The target is the PTS EIIB type-1 domain-containing protein from Glaesserella parasuis.

Target sequence: MFKFIKNLFNSEKETVELSLSVDEIAPKIIAALGGAENIEFLDFCLTRLRVQLKSKDKIDRKGLKALGAAEVVQIVENNVHVIFGTKSESYANAINAILKK

Starting nanobody sequence: EVQLVESGGGLVQPGGSLRLSCAASGRTISTLDMAWYRQAPGKGRELVAGIYPRGRTIYADSVKGRFTISRDNAKNTLYLQMNSLRPEDTAVYYCAATEEGYIPIYSDPEEYYQYWGQGTLVTVSS

The two are predicted to dock like this:
Amino acid sequence: MFKFIKNLFNSEKETVELSLSVDEIAPKIIAALGGAENIEFLDFCLTRLRVQLKSKDKIDRKGLKALGAAEVVQIVENNVHVIFGTKSESYANAINAILKK
Amino acid sequence: EVQLVESGGGLVQPGGSLRLSCAASGRTISTLDMAWYRQAPGKGRELVAGIYPRGRTIYADSVKGRFTISRDNAKNTLYLQMNSLRPEDTAVYYCAATEEGYIPIYSDPEEYYQYWGQGTLVTVSS
Repeated sequence: MFKFIKNLFNSEKETVELSLSVDEIAPKIIAALGGAENIEFLDFCLTRLRVQLKSKDKIDRKGLKALGAAEVVQIVENNVHVIFGTKSESYANAINAILKK
Repeated sequence: EVQLVESGGGLVQPGGSLRLSCAASGRTISTLDMAWYRQAPGKGRELVAGIYPRGRTIYADSVKGRFTISRDNAKNTLYLQMNSLRPEDTAVYYCAATEEGYIPIYSDPEEYYQYWGQGTLVTVSS
């Protein structure tokens, strides 16, 4: 379970824990897309992530739906859209921050 | 409401080139996901190339290196430059577009595209 990095200000586990945060979900989405090395490109629109993968066969479609995706749609070849609705921007930003490390 | 009108189809010999145009009206194309689809006789429609609002392009493997999708926002027009044409490229070519906020009722890939043109025929034959 991912914890708040912001707890650095307090150095203790805070008394108020949020529900599953963007920072906790983003690594799980990466894993369900086949891991960081499988993701060649990812951006977003208002309704979806737009993802280019090395191999679409590594997608865990059920895992993505369990994380809140309404659908996973293959557009062409290894290019897929993952329908996360209005969360798509925050998820894309968090995922891309992780991938650039 | 967006209207799409394709043009530029025709008969061409193998190895030749054509440029398809898709004139859009009703909305600027800079905010749309746009694509070219094609449908060969007796086959389903397949995506050929797509372009996202921020400029990223995607291609079917069968056309990579030969076809280039592009757009001219000032003319509100989408293009498909088709080079090194083969008989297998013979099809009706359709322009398709969708608004960024559109959420389809069904999960079929084609339902992500709200707007479709009438198609333009490309025949590659000697």

All structures and binding outcomes described here came from a predictive model and were not measured.

## Step 1: Ile58Asp + Tyr113Phe

Ile58Asp + Tyr113Phe (numbered sequentially along the nanobody chain) was predicted to be harmful relative to the starting design. Ile58 in CDR2 had rested against target Ile75, Val76 and Asn79, while Tyr113 in CDR3 only grazed target Ile75. The model could not place the variant with confidence. A charge beside hydrophobic residues seemed the likelier cause, but this step did not separate the mutations.

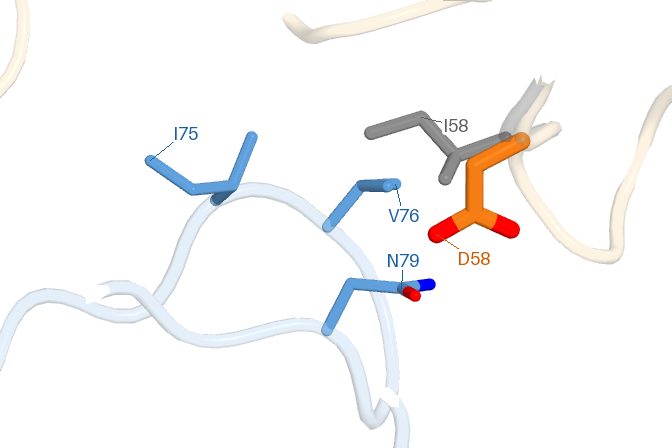
Ile58Asp overlaid on the earlier pose near target Ile75, Val76 and Asn79, with the old side chain gray, the new one orange and target residues blue. These views use one predicted model apiece and draw its polar contacts as dashes; the discussion ignores those that don't recur across predictions.

## Step 2: Ile58Gln

Ile58Gln came out behind the starting design in the prediction. Glutamine is uncharged but polar, and no reliable binding mode emerged with it. This suggested that target Ile75 and Val76 favored a nonpolar partner.

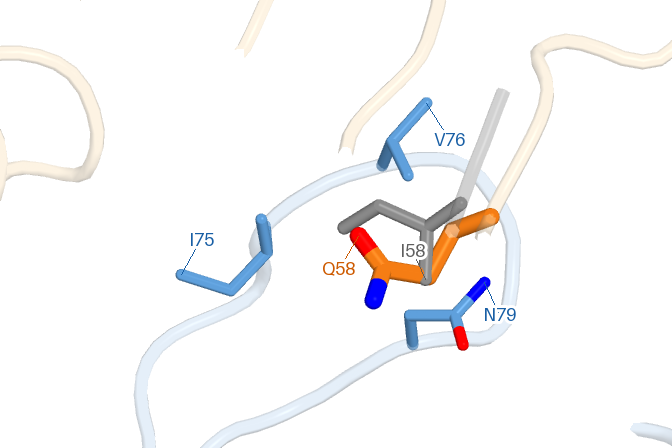
Ile58Gln beside target Ile75, Val76 and Asn79.

## Step 3: Arg56Gly

With Arg56Gly in CDR2, predicted binding was weaker. The arginine had lain against target Phe41 and hydrogen-bonded to Gln52, and without it the nanobody's placement became uncertain. Glycine has no side chain to cover an aromatic ring and also loosens the backbone, either of which could have mattered.

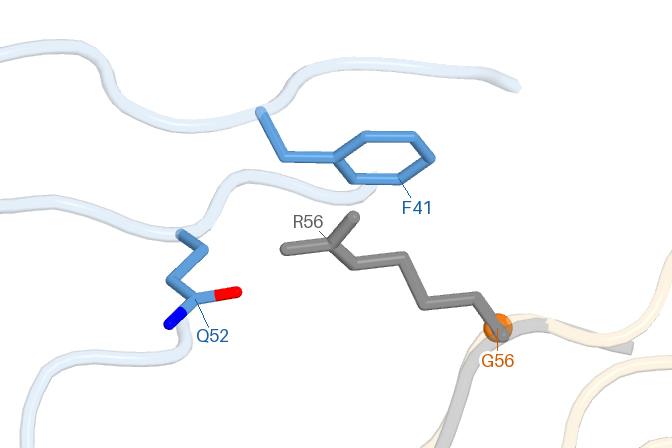
Arg56Gly overlaid on the earlier pose, with target Phe41 and Gln52.

## Step 4: Ile58Asp

Ile58Asp alone made the nanobody less likely to bind, by the model. The complex was again poorly defined, so this mutation did damage even without Tyr113Phe. Aspartate is costly to strip of water, and target Ile75 and Val76 probably offered little in return.

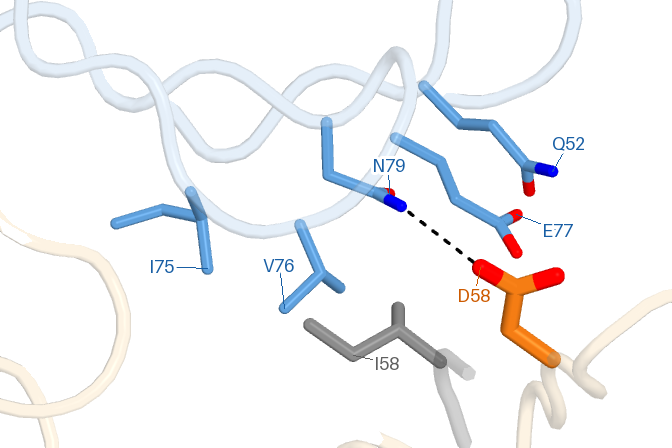
Ile58Asp with target Gln52, Ile75, Val76, Glu77 and Asn79.

## Step 5: Asp33Pro

The modelled interface deteriorated with Asp33Pro in CDR1. Asp33 had formed a salt bridge with target Arg50, and the variant had no dependable pose. Proline both removed the charge and constrained the backbone, leaving two possible explanations.

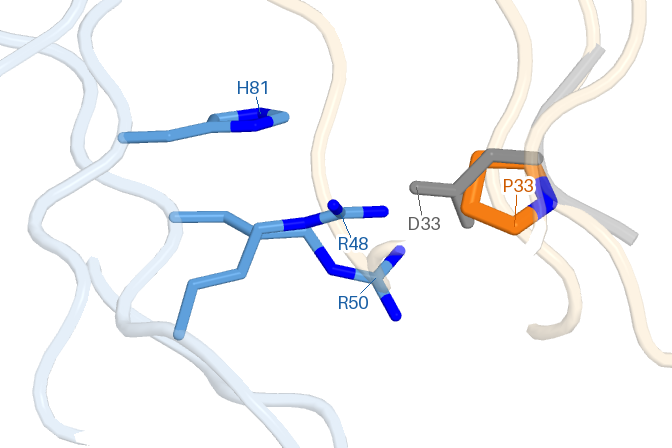
Asp33Pro overlaid on the earlier pose, with target Arg48, Arg50 and His81.

## Step 6: Tyr52Ile

Tyr52Ile in CDR2 was predicted to be harmful. The tyrosine had pressed against target Arg50 and His81 and hydrogen-bonded to the histidine. Isoleucine has neither a flat ring nor a hydroxyl, which may be why the model found no convincing fit.

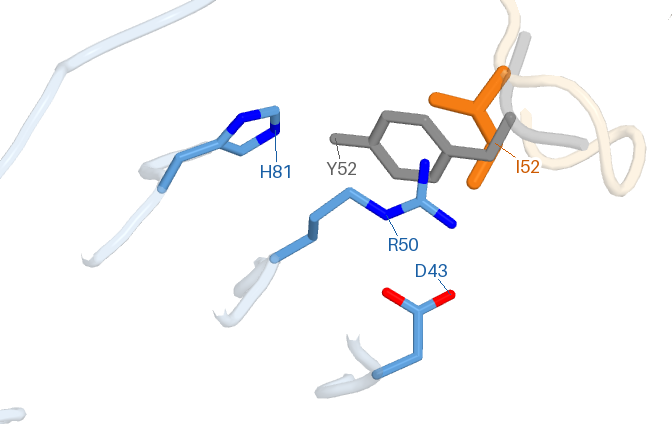
Tyr52Ile near target Asp43, Arg50 and His81.

## Step 7: Asp33Asn

Asp33Asn fell behind in the prediction. Asparagine has nearly the shape of aspartate but cannot form a salt bridge with target Arg50. That so conservative a mutation left the pose uncertain pointed to the negative charge itself as the useful feature.

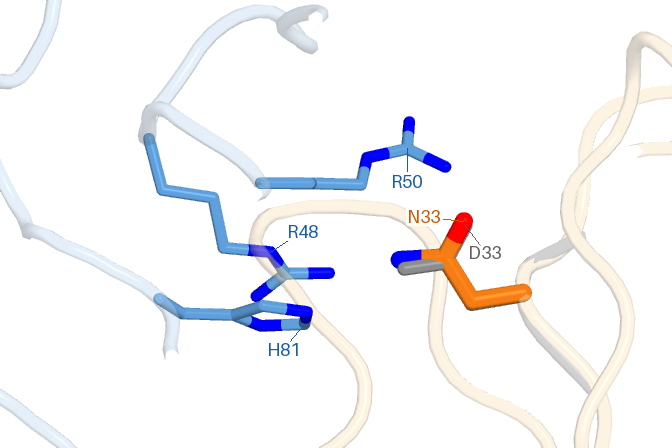
Asp33Asn superimposed on the earlier pose, with target Arg48, Arg50 and His81.

## Step 8: Asp33Arg + Tyr52Arg

Predicted binding was weaker with Asp33Arg + Tyr52Arg. Both original residues had contacted target Arg50, and both replacements were positively charged. Repulsion was plausible, although there was no trustworthy pose in which to check it and neither mutation could be blamed alone. The starting design remained the best design so far.

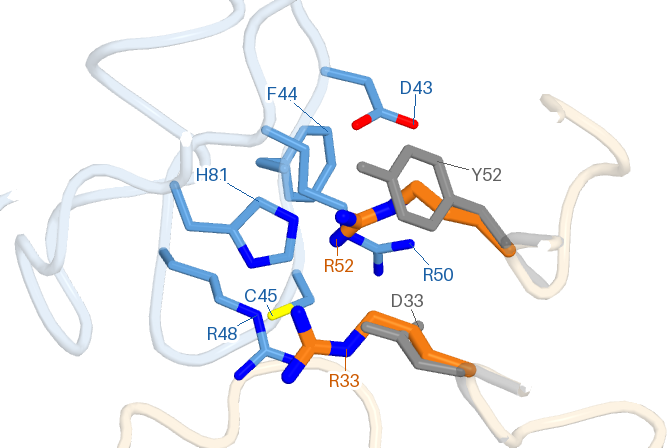
Asp33Arg + Tyr52Arg overlaid on the earlier pose, with target residues including Asp43, Arg48, Arg50 and His81.

## Step 9: Ile105Gly

Ile105Gly in CDR3 came out far ahead in the prediction and became the best design so far. Ile105 had made no consistent contact with the target, whereas the backbone of Gly105 hydrogen-bonded to target Arg48.

The pose shifted as well. Nanobody Tyr52 gained contact with target Phe41, Ile103 with target Leu46, and Tyr106 with target Glu71, while Glu100 lost its contact with target Cys45. Glycine can adopt backbone angles that a branched residue resists, so it probably let the loop settle differently against the target. A residue with no lasting contacts of its own can thus shape those of its neighbors.

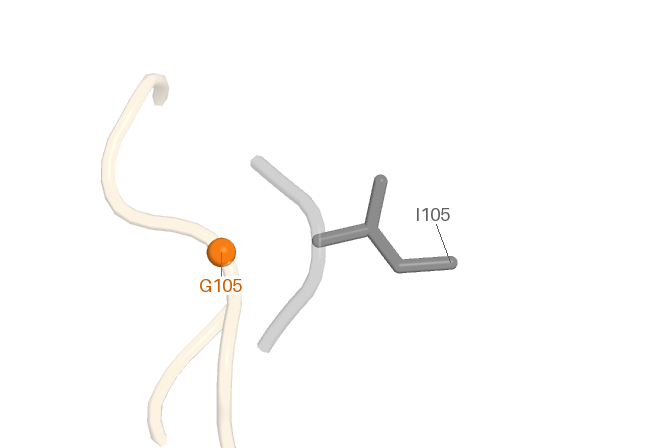
Ile105Gly, with the old nanobody overlaid on the new pose and no target residue near enough to be drawn.

## Step 10: Tyr112Glu

Added to the Ile105Gly design, Tyr112Glu in CDR3 was predicted to be very harmful. In the shifted pose, Tyr112 had lain against target Arg48 and His81 and hydrogen-bonded to Arg50. Glutamate instead made a salt bridge with target Arg48, touched Ile75 and hydrogen-bonded to His81. Nanobody Glu100 also regained target Cys45, and the Tyr102 backbone bonded to target Arg48.

However, the Gly105 hydrogen bond disappeared, along with the contacts of Tyr52 with target Phe41 and Ile103 with target Leu46. A new charge pair apparently could not replace the arrangement that the aromatic ring had supported.

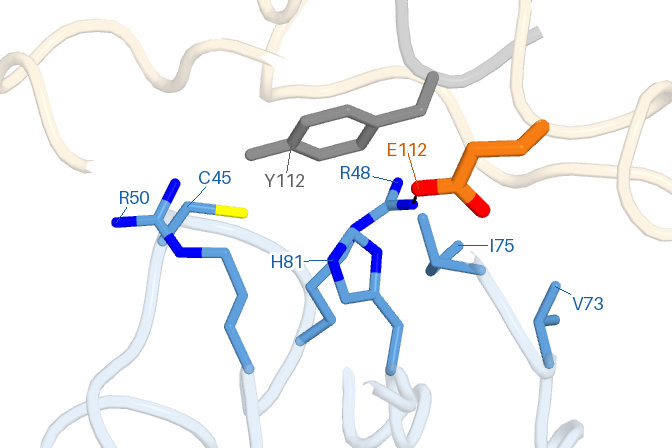
Tyr112Glu among target Cys45, Arg48, Arg50, Val73, Ile75 and His81.

## Step 11: Tyr52Ile

Tyr52Ile, now in the presence of Gly105, left the nanobody much less likely to bind, by the model. Here the tyrosine had contacted target Phe41 and Arg50, and the variant could not be placed reliably. In both backgrounds, hydrophobic bulk alone seemed a poor substitute for tyrosine.

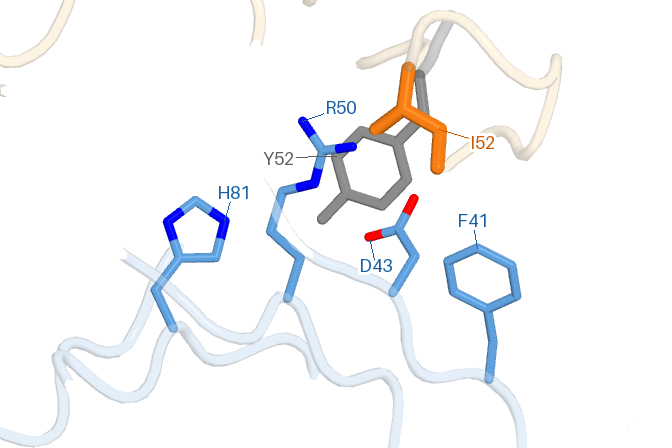
Tyr52Ile overlaid on the earlier pose, with target Phe41, Asp43, Arg50 and His81.

## Step 12: Tyr112Gly

The modelled interface deteriorated sharply with Tyr112Gly. The mutation deleted the side chain that had engaged target Arg48, Arg50 and His81, and no well-defined complex remained. Unlike at position 105, glycine here replaced a residue that was directly involved in the interface.

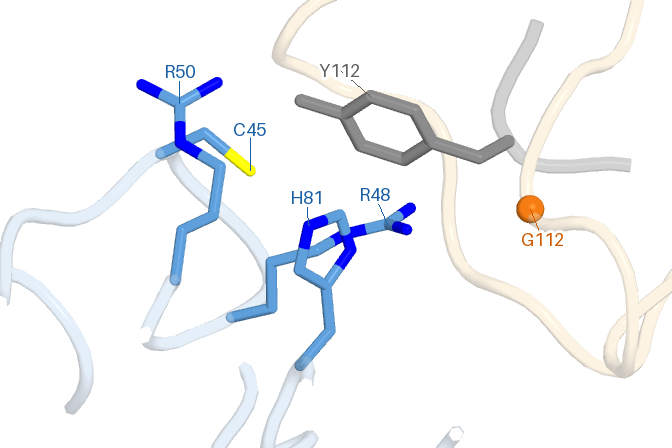
Tyr112Gly beside target Cys45, Arg48, Arg50 and His81.

## Step 13: Tyr52Lys

Tyr52Lys made predicted binding far weaker. Lysine removed the ring that had met target Phe41 and Arg50, and its positive charge may have been unwelcome beside that arginine. The variant's pose was too uncertain to confirm this.

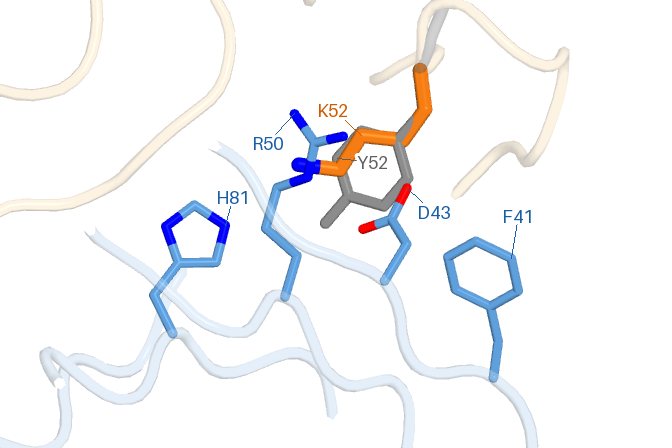
Tyr52Lys superimposed on the earlier pose, with target Phe41, Asp43, Arg50 and His81.

## Step 14: Arg56Ile + Tyr112Ser

Arg56Ile + Tyr112Ser came out far behind in the prediction. Ile56 kept the contact with target Phe41 but lost the hydrogen bond to Gln52. Ser112 merely brushed target Ile75, giving up the tyrosine's hold on Arg48, Arg50 and His81.

Elsewhere in the nanobody, Glu100 regained target Cys45, but Ile103 left target Leu46 and Gly105 lost its bond to target Arg48. The same losses had followed Tyr112Glu, which cast suspicion on Tyr112Ser without isolating its effect.

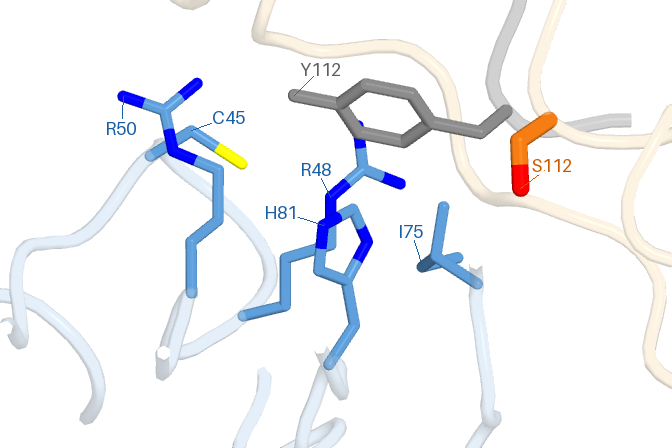
Tyr112Ser with target Cys45, Arg48, Arg50, Ile75 and His81.

## Step 15: Ile103Pro

Ile103Pro in CDR3 was predicted to be strongly harmful. Isoleucine had nestled against Leu46 and Thr47 in a target loop, whereas proline only skimmed target Arg48. Nanobody Glu100 gained contact with target Cys45 and a salt bridge with Arg50, but Tyr112 lost its hydrogen bond to that arginine. Proline probably lacked the necessary reach and may have distorted CDR3. The Ile105Gly design stayed the best design so far.

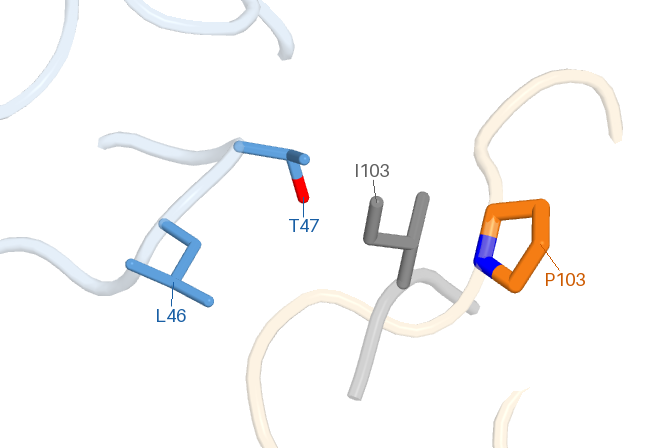
Ile103Pro next to target Leu46 and Thr47.

## Step 16: Arg56Asn + Glu99Asp

The modelled interface improved with Arg56Asn + Glu99Asp, and both mutations were carried forward with Gly105. Asn56 still leaned on target Phe41 but made no hydrogen bond to Gln52, so that bond appeared dispensable here. Position 99 in CDR3 had no lasting target contact before or after. The contacts did not explain the gain, and neither mutation could be credited separately.

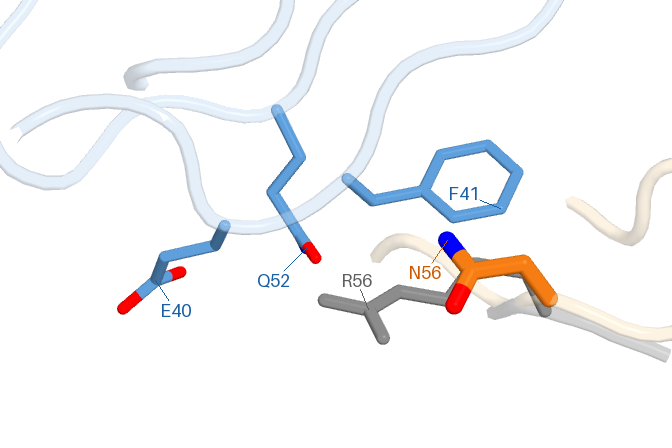
Arg56Asn near target Glu40, Phe41 and Gln52.

## Step 17: Gly101Asp

Gly101Asp in CDR3 was predicted to be helpful and joined the best design so far. Glycine had hardly reached target Leu46, while aspartate sat against it. Since leucine offers no charge to pair with, the benefit probably came from added contact surface or a steadier loop.

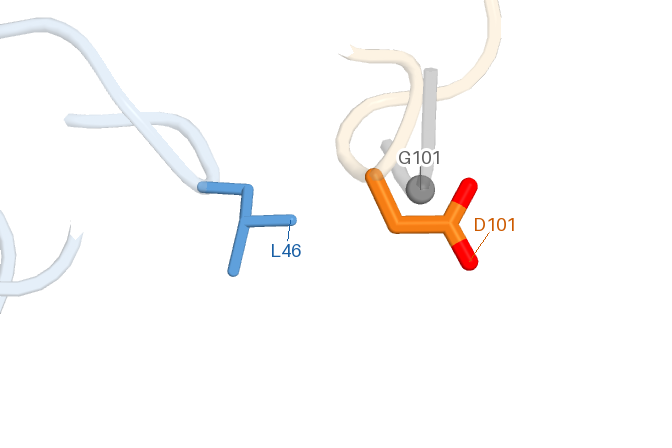
Gly101Asp beside target Leu46.

## Step 18: Asp101Gly + Tyr106Leu

With Asp101Gly + Tyr106Leu, predicted binding was much weaker, and neither mutation was kept. Restoring glycine reduced the contact with target Leu46 to a glancing one. Tyr106 had spanned target Glu71 and Ile83, but leucine reached only Ile83, and nanobody Gly105 lost its bond to target Arg48. The reversion undid a helpful mutation, and losing the longer, polar-tipped tyrosine may have added to the damage, though Tyr106Leu was never tried alone.

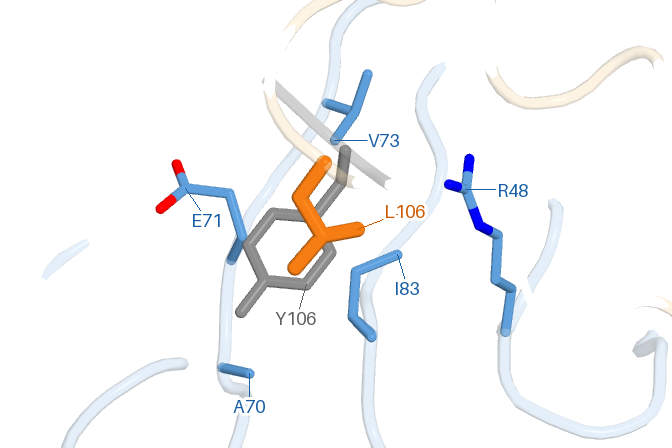
Tyr106Leu among target Arg48, Ala70, Glu71, Val73 and Ile83.

## The final design and what the predictions favor

The best design overall came from step 17. It carried Arg56Asn + Glu99Asp + Gly101Asp + Ile105Gly, had a confidently modelled interface and came out far ahead of the starting design in the prediction.

Final nanobody sequence: EVQLVESGGGLVQPGGSLRLSCAASGRTISTLDMAWYRQAPGKGRELVAGIYPRGNTIYADSVKGRFTISRDNAKNTLYLQMNSLRPEDTAVYYCAATDEDYIPGYSDPEEYYQYWGQGTLVTVSS

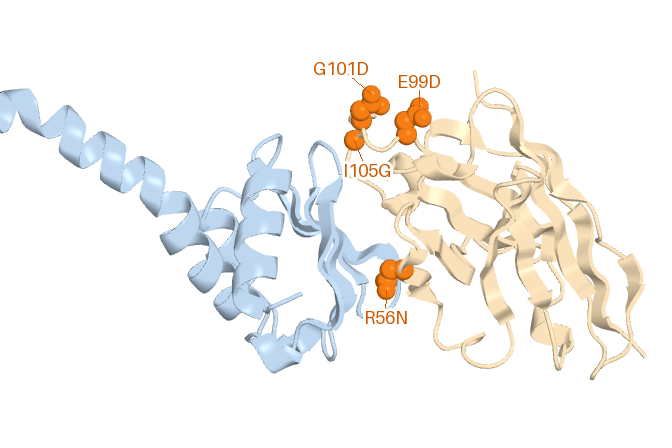
The whole final complex, with the target pale blue, the nanobody pale orange and side chains that differ from the start as orange spheres.

The predictions favored acidic and aromatic partners around target Arg48, Arg50 and His81: a negative charge at nanobody position 33 and tyrosines at 52 and 112. In the final model, nanobody Glu100 also formed a salt bridge with target Arg50, and Arg54 with target Asp43, although neither position was mutated.

Around this center, the model preferred hydrophobic Ile58 against target Val76, Ile103 against target Leu46 and Thr47, and a side chain at 56 able to reach target Phe41. In CDR3 it favored glycine at 105, with its backbone bonded to target Arg48, and aspartate at 101 beside target Leu46. The case for Tyr106 across target Glu71 and Ile83 was less direct.

The predictions argued against polar residues at 58, loss of the charge at 33, replacement of the tyrosines at 52 and 112, and proline at 33 or 103. They also disfavored variants that gained a salt bridge at the expense of the existing CDR3 packing and hydrogen bonds.